A nanobody against a helical face of PxpA

How does a small protein grip a surface that is partly greasy and partly charged? That was the problem posed by a helical face of the 5-oxoprolinase subunit PxpA from Flavobacteriales, where isoleucine and aromatic side chains lay among glutamates, serines and an arginine. The designs were nanobodies, numbered here sequentially along the chain. All structures and outcomes were computed, and none was checked by experiment.

The target sequence: MININCDLGEGLNNEHIIMPLINSCNIACGGHAGDSKSMIECVEISIKNKVLIGAHPSYPDKENFGRKKIDISRSELYFSLLDQIERLKSIAEFYGTKLHHIKAHGALYNQMFTDRDLSEFYLDTIKSFQEECYIYIPYNSEIEKSALEKGFRIMYEAFGDRVYNDNLSLVSRDNKDALINTSKLVIDQISNIIDSKKIKSINGVYQSIKADTICIHSDTDNVIEILKEINKVFKNIK

The starting nanobody: DVQLQASGGGSVQAGGSLRLSCVASQNIFNIKLMGWYRQVPGSQRERVALIEGGDLVYAGSVEGRFTISRDNAKNSIYLQMNNLKPEDSAVYYCRARYSKSYWGQGTQVTVSS

In silico complex, binder last:
């Protein structure tokens, strides 16, 4: 049985359909998307479907959906990230549950793959959640190294619907070949990750990978069919 | 411990109005998450209206008819309920999050057709 996760609360209004098909969710916390209504509704739907709740903090840039590095001071980013996570945590606890994990969004997530200084800053910022939350992070990353040194509880994340570079970073969304959106190809990639502990890069290179959770983006074409097929193939029953 | 005392319920005919009040035993000035839930016997409590970080969030079934508000000076949370329908009949509970979340005792609202 595998943990399938999705980013939700991002304005697609498909959470009711997605939640029964996944095991954990990453709820947008007002940085790149989301507001009070979407966060409250996502928490309600998550509890109804027994889905683990995670905060999905980002650079505070709704215009670019958190996918661009922005000119922001460390102090401003610090308070933004804490506010995003604390708001969702407070809502979850109001409903009698707790945050399970924290997963960064977009440019913040991707930059921490290679940027040691940003990774150290991010982990220091979220340190107060260390004892209660897992972090979802990519294997073979600078953030992995920093998280291990700081004693964070890691769940390694791999993507079923994204193409990888040779170094296990994700191919940029600016590249037309960055996305995988057919059930067959998504299932093949997940099977390689789970069964073989390998990922095939855009250049055809097989690399070793660790994954405790597999992400499928809710805006991927055919996402409902893909999620249904994943649950069928991997016998993923809640 | 925090005490939340809800009042203002009663019986009213469809199309009528009621105003619920909830008085907290402790200061609400810095409380960012509070509001109203309701429960019909045999069902779970459902969200009616919440105040979250200055935003107002309503259940779809009451949006446009109900208005939540707060008065920090009186440590009170209000629910103005207009154009009431029989399906609004329930026990209404206020809730507020201090260091932990607290429930009020509830006040009965009964709407007759």
């Amino acid at each position: 049985m595998i943990n399938i996760n999705c980013d939700l609360g991002e304005g697609l209004n498909n959470e009711h359909i997605i939640m029964p098909l996944i095991n954990s969710c990453n709820i947008a916390c007002g940085g790149h998307a989301g507001d009070s209504k979407s966060m409250i509704e996502c928490v309600e739907i998550s509890i109804k479907n027994k889905v683990l709740i995670g905060a999905h903090p980002s650079y505070p840039d709704k215009e670019n959906f958190g996918r661009k590095k922005i000119d922001i001071s460390r102090s401003e980013l610090y308070f933004s990230l804490l506010d995003q996570i604390e708001r969702l945590k407070s809502i979850a606890e109001f409903y009698g549950t707790k945050l399970h994990h924290i997963k960064a969004h977009g440019a913040l997530y991707n930059q921490m793959f290679t940027d040691r200084d940003l990774s150290e800053f991010y982990l220091d910022t979220i340190k107060s959640f260390q004892e209660e939350c897992y972090i979802y992070i990519p294997y073979n990353s600078e953030i992995e190294k920093s998280a291990l040194e700081k004693g964070f509880r890691i769940m390694y994340e791999a993507f079923g619907d994204r193409v990888y570079n040779d170094n296990l970073s994700l191919v940029s969304r600016d590249n037309k070949d960055a996305l995988i959106n057919t059930s067959k190809l998504v299932i093949d990639q997940i099977s390689n990750i789970i069964d073989s502990k390998k990922i095939k890069s855009i250049n055809g290179v097989y690399q070793s990978i660790k994954a405790d959770t597999i992400c499928i983006h809710s805006d991927t074409d055919n996402v409902i069919e893909i999620l249904k097929e994943i649950n069928k193939v991997f016998k993923n029953i809640k | 411990d925090v005490q939340l005392q809800a009042s203002g319920g009663g019986s009213v005919q469809a199309g009528g109005s009621l105003r619920l009040s909830c008085v907290a035993s402790q200061n609400i000035f810095n409380i960012k998450l509070m509001g109203w839930y309701r429960q019909v016997p045999g069902s779970q409590r459902e969200r009616v209206a919440l105040i979250e970080g200055g935003d107002l969030v309503y259940a779809g079934s009451v949006e446009g008819r109900f208005t939540i508000s707060r008065d920090n000076a009186k440590n009170s949370i209000y629910l103005q309920m207009n154009n009431l329908k029989p399906e609004d009949s329930a026990v209404y509970y206020c809730r507020a999050r201090y260091s932990k979340s607290y429930w009020g005792q509830g006040t009965q609202v009964t709407v007759s057709s």

At the outset, the nanobody's Leu33, Tyr37, Leu50, Arg95 and Arg97 surrounded the target's Phe94. Its Glu52 paired with the target's Arg87, and its Arg47 with Glu44. Each variant was built on the baseline, the best design up to that point.

The first variant made two replacements in CDR1, K32R and L33V. Lys32 had no steady contact, while Leu33 rested on the target's Ile91 and Phe94. The result was a large predicted loss, with no reliable binding pose. Shortening the leucine may have loosened the packing in this setting, but the two effects could not be separated.

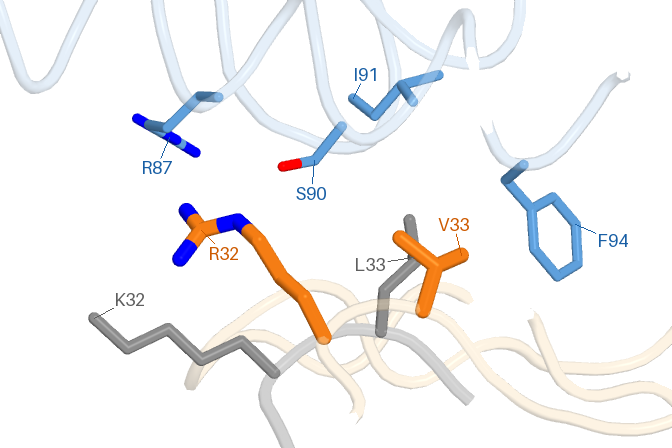
L33V and K32R near the target's Arg87, Ile91 and Phe94, with old side chains gray, new ones orange and target residues blue. In every panel, a dashed line is a polar contact in that particular model; the text goes by what most predictions agree on, which may be fewer bonds.

Next, K32R came with M34A and, in CDR3, R97L. Neither Lys32 nor Met34 had steadily touched the target, whereas Arg97 lay against its Phe94 and formed a salt bridge with its Glu93. This variant was predicted to bind better and became the baseline. Leu97 packed against the target's Ser90, Glu93 and Phe94, and Ala34 grazed Phe94. The binder's unchanged Ser101 now also touched Phe94 and hydrogen-bonded to its backbone. Closer packing plausibly outweighed both the lost salt bridge and Arg32's position near the target's like-charged Arg87, though no single replacement could be credited.

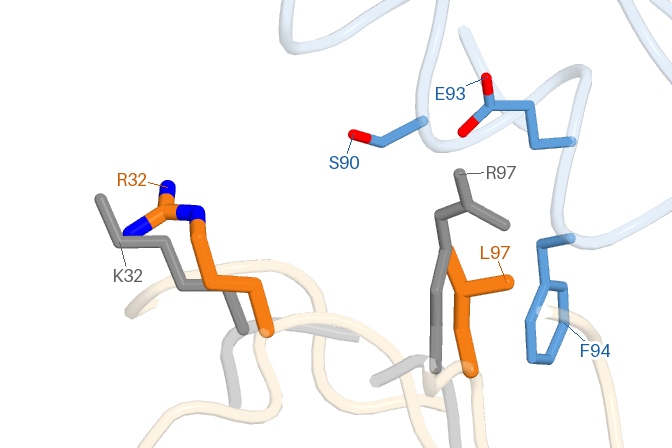
R97L and K32R, shown with the target's Ser90, Glu93 and Phe94.

L50Y, D55V and R95I followed. In CDR2, Leu50 covered the target's Ile40 and Phe94, and Asp55 by now engaged both Ser36 and Arg87. In CDR3, Arg95 lay on Phe94 and hydrogen-bonded to its backbone. The combination was predicted to be very harmful, and no dependable complex emerged. Valine and isoleucine side chains cannot make those polar bonds, and tyrosine may have been too bulky.

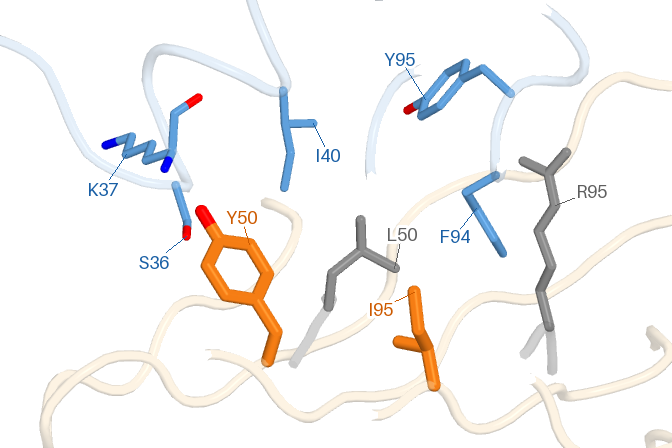
L50Y and R95I beside the target's Ile40, Phe94 and Tyr95.

Another variant paired L33V with Y98F. In this baseline Leu33 touched the target's Ser90, Ile91 and Phe94, while Tyr98 in CDR3 had no lasting contact. The pair was predicted to be advantageous, and both were carried forward. Val33 kept Ser90 and Phe94 but gave up Ile91, and Phe98 stayed off the target, so the contacts did not explain the gain. Notice that Arg32 and Val33, predicted to be damaging together in the starting design, now coexisted. Their effect apparently depended on the residues around them.

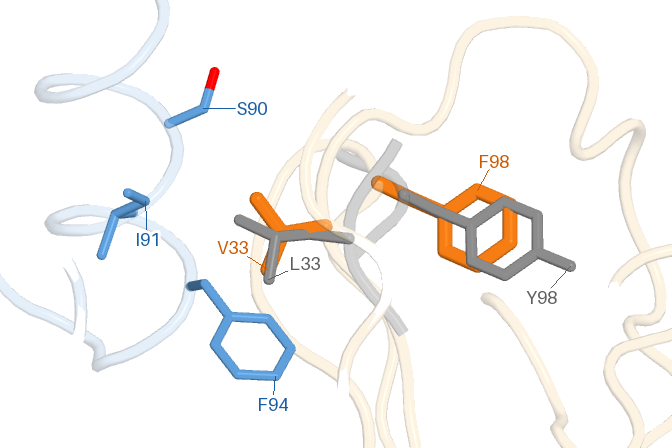
L33V and Y98F with the target's Ser90, Ile91 and Phe94.

Then came I31V and E52D. Ile31 in CDR1 made no steady contact, but Glu52 in CDR2 hydrogen-bonded to the target's Ser36, leaned on Ile91 and paired with Arg87. Predicted binding was far worse, with no trustworthy pose. Aspartate keeps the charge but is one carbon shorter, so reach may have mattered, although an indirect effect of Val31 remained possible.

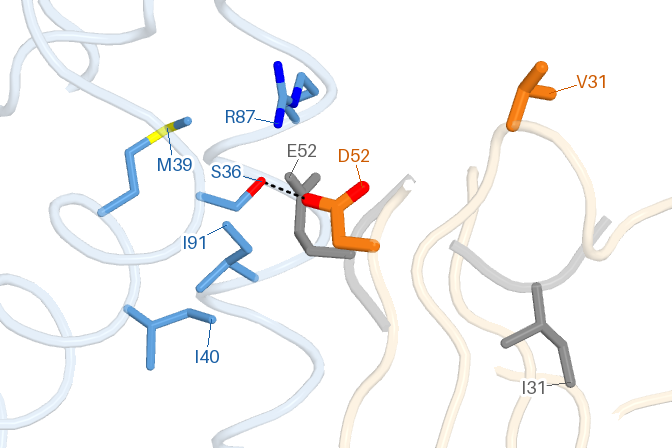
E52D and I31V with the target's Ser36, Arg87 and Ile91.

A34L and D55N altered an alanine that just brushed the target's Phe94 and the aspartate that linked Ser36 and Arg87. A large predicted loss followed, leaving the placement uncertain. Asparagine can hydrogen-bond but cannot form a salt bridge, and leucine may have crowded the space beside Phe94.

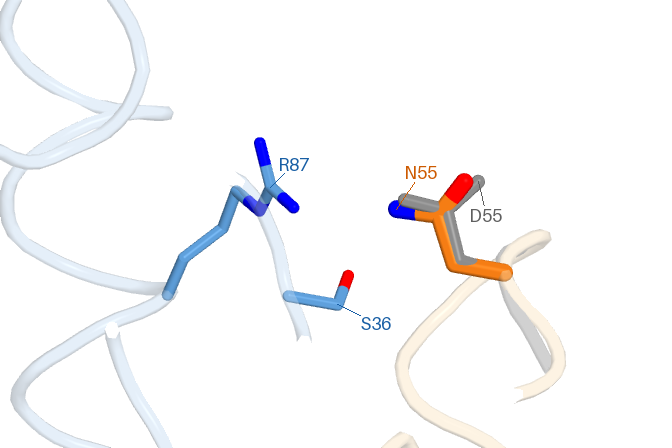
D55N, overlaid on the earlier design's pose, near the target's Ser36 and Arg87.

With L50R and S101T, the changes fell on the leucine spanning the target's Ile40 and Phe94 and the CDR3 serine bonded to Phe94's backbone. These were predicted to be severely damaging, and the nanobody found no convincing position. Burying a charge between hydrophobic side chains is costly, which seemed the likelier cause, though threonine's extra methyl could also have interfered.

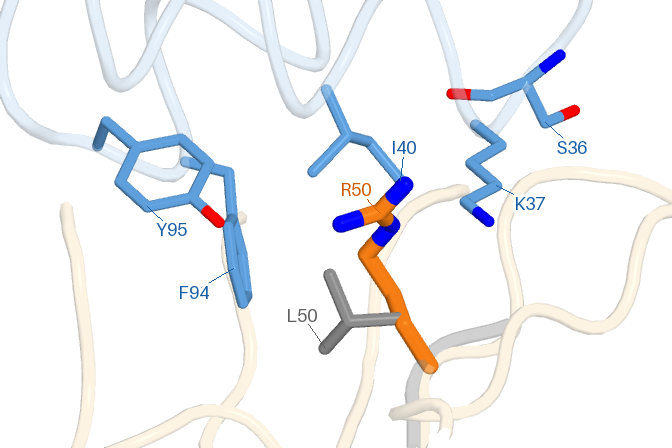
L50R, overlaid on the earlier design's pose, near the target's Ile40 and Phe94.

E52R and R95I replaced the glutamate paired with the target's Arg87 and the arginine holding Phe94's backbone. This variant was predicted to bind much worse and gave no reliable pose. Reversing the charge probably turned attraction to Arg87 into repulsion, while isoleucine could not supply the backbone hydrogen bond.

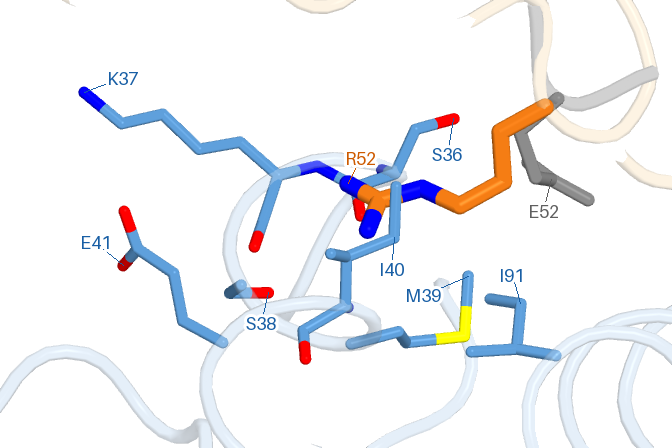
E52R, overlaid on the earlier design's pose, near the target's Ser36, Ile40 and Ile91.

R32W, V33S and E52G were tried together. Arg32 sat near the target's Arg87, Val33 touched Ser90 and Phe94, and Glu52 reached Ser36, Arg87 and Ile91. The predicted loss was large, and the interface could not be modelled with confidence. Glycine removed the acidic side chain altogether, and serine presumably covered Phe94 less well than valine.

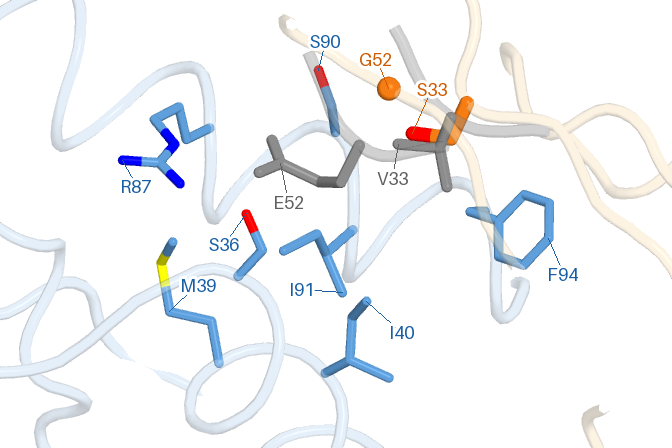
E52G and V33S, overlaid on the earlier design's pose, with the target's Ser36, Arg87 and Phe94.

The next combination was V33W, V57D and L97M. Val33 and Leu97 both met the target's Ser90 and Phe94, while Val57 in CDR2 rested on Ser36, Lys37 and Ile40. It was predicted to be highly harmful, with no settled pose. Tryptophan may have overfilled a small space, and aspartate would have put a charge against Ile40, despite the nearby lysine.

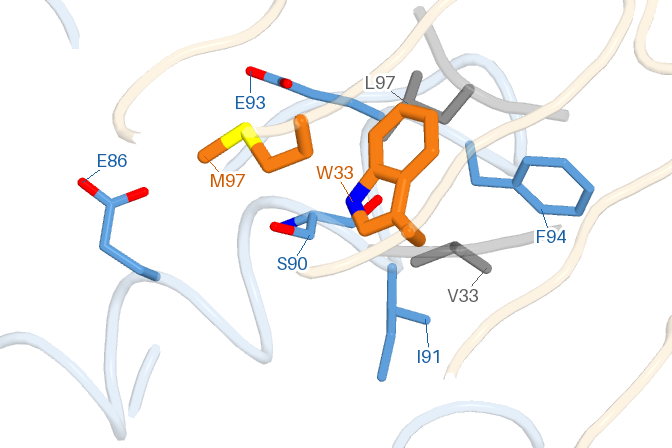
V33W and L97M beside the target's Ser90, Glu93 and Phe94.

A34T, R95T and S101Y all changed neighbors of the target's Phe94: Ala34 skimmed it, and Arg95 and Ser101 bonded to its backbone. Predicted binding fell steeply, and no credible complex formed. Threonine was probably too short to stand in for arginine, and tyrosine too large to stand in for serine.

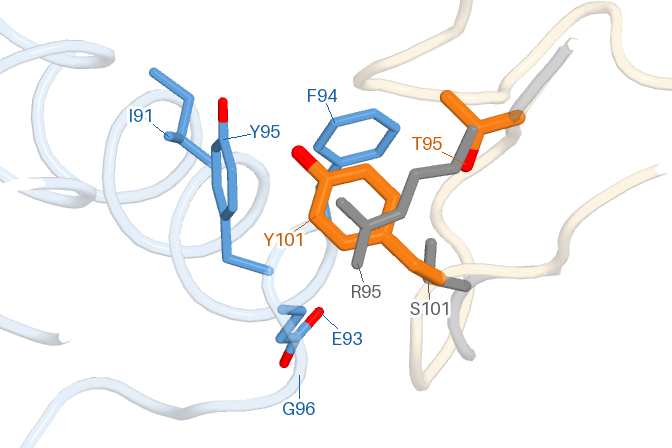
S101Y and R95T, overlaid on the earlier design's pose, near the target's Glu93, Phe94 and Tyr95.

In R32T, D55N and L97I, the outgoing residues were the arginine near the target's Arg87, the aspartate paired with it, and the leucine on Ser90, Glu93 and Phe94. The set was predicted to be very damaging and left the pose unresolved. Both variants containing D55N had now fared badly, suggesting that the charge mattered, though isoleucine's different branching might also have disturbed the packing.

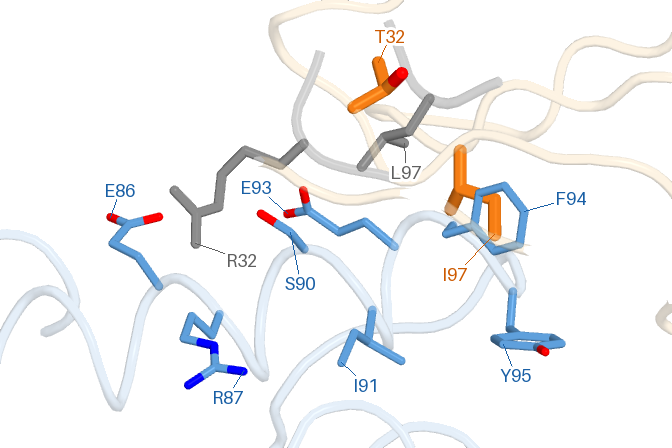
L97I and R32T, overlaid on the earlier design's pose, with the target's Arg87, Ser90 and Phe94.

R32Y and A96S changed more peripheral residues, the arginine beside the target's Arg87 and a CDR3 alanine in faint contact with Phe94. They brought a large predicted loss, without a dependable pose. The contacts offered little explanation, since removing a like charge might have been expected to help.

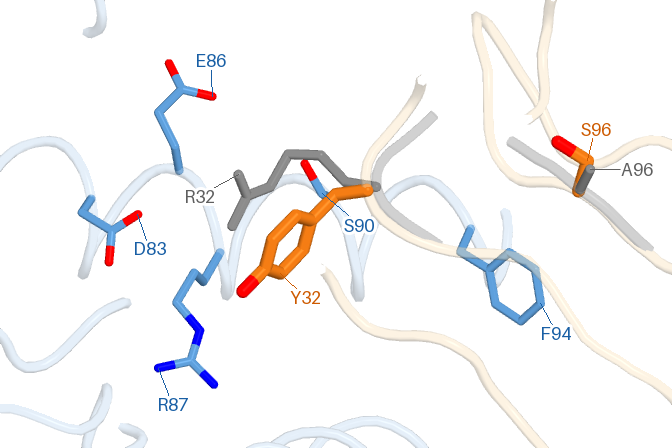
R32Y and A96S, overlaid on the earlier design's pose, with the target's Arg87, Ser90 and Phe94.

D55G, L97E and S101G replaced the aspartate bound to the target's Ser36 and Arg87, the leucine against Glu93 and Phe94, and the serine at Phe94's backbone. The variant was predicted to bind far worse, and its orientation was unclear. The glycines stripped away polar side chains, and glutamate was likely repelled by the target's Glu93.

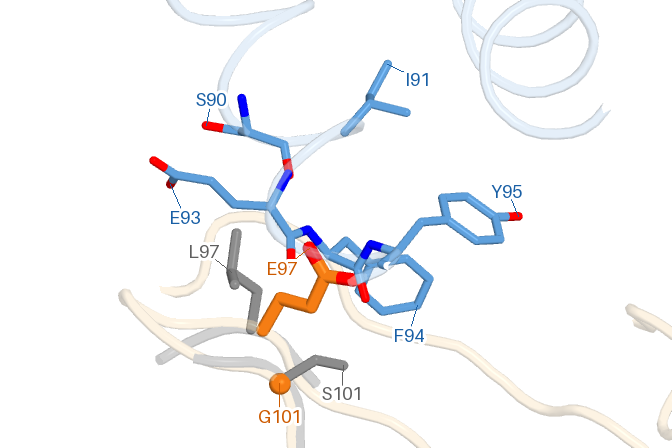
L97E and S101G, overlaid on the earlier design's pose, near the target's Glu93 and Phe94.

Another variant combined R32F, L50V and R95I. Arg32 neighbored the target's Arg87, Leu50 spanned Ile40 and Phe94, and Arg95 held Phe94's backbone. Together they were predicted to be strongly harmful, with no reliable placement. Valine may have been too short to span the patch, and R95I, never tested alone, again removed a hydrogen-bond donor.

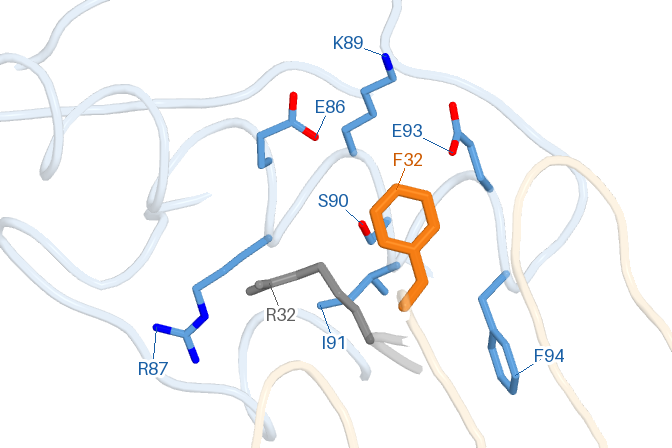
R32F, overlaid on the earlier design's pose, near the target's Glu86, Arg87 and Ser90.

R32L and L97F exchanged the arginine close to the target's Arg87 and the leucine lying across Ser90, Glu93 and Phe94. The outcome was a large predicted loss, and no firm pose was found. The aromatic ring may not have fitted where leucine did, or Arg32 may have had a role that its contacts did not reveal.

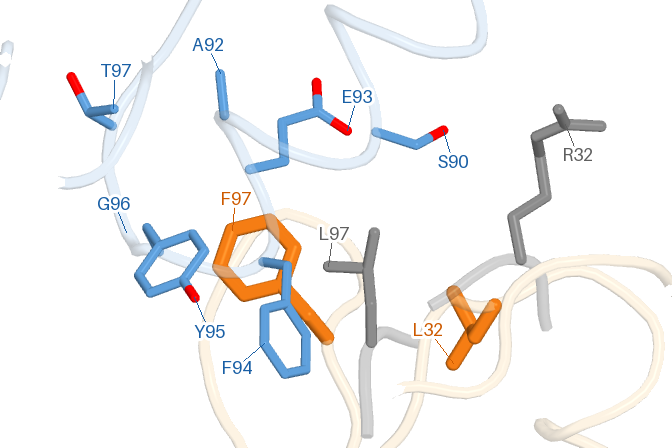
L97F and R32L, overlaid on the earlier design's pose, with the target's Ser90, Glu93 and Phe94.

The best design overall was therefore the fourth variant, carrying K32R, L33V, M34A, R97L and Y98F. It was predicted to bind far better than the start, with a confidently modelled interface.

Its sequence: DVQLQASGGGSVQAGGSLRLSCVASQNIFNIRVAGWYRQVPGSQRERVALIEGGDLVYAGSVEGRFTISRDNAKNSIYLQMNNLKPEDSAVYYCRALFSKSYWGQGTQVTVSS

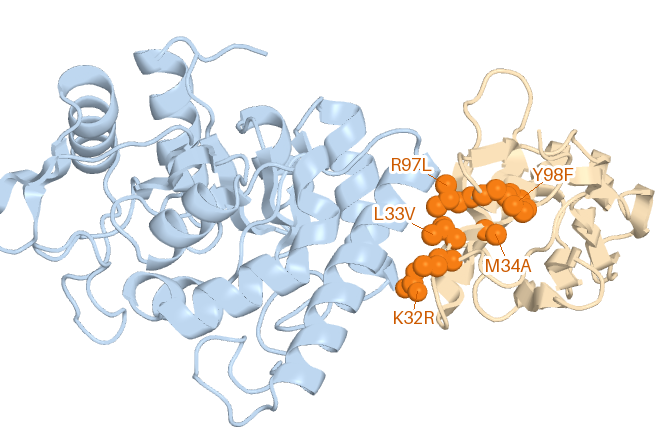
The whole final complex, with the target pale blue, the binder pale orange and the side chains that differ from the start as orange spheres.

So what did this target want? The predictions favored a close-fitting pocket around its Phe94, built from the binder's Val33, Leu50 and Leu97, with small residues at 34 and 96. Arg95 and Ser101 supplied hydrogen bonds to Phe94's backbone. The target's Ile40 suited the aliphatic Leu50 and Val57, and its Ser36 and Arg87 suited the acidic Glu52 and Asp55. In the framework, Tyr37 bonded to the target's Tyr95 and Arg47 paired with Glu44, though neither binder residue was varied.

The predictions disfavored shortening, neutralizing or reversing the binder's acids, placing charge against Ile40, crowding Phe94 with larger side chains, and losing the bonds to its backbone. Every variant that removed Arg32 also fared badly, despite its like-charged neighbor. Because replacements always came in groups, these were inferences about combinations, and the preference at any single position remained provisional.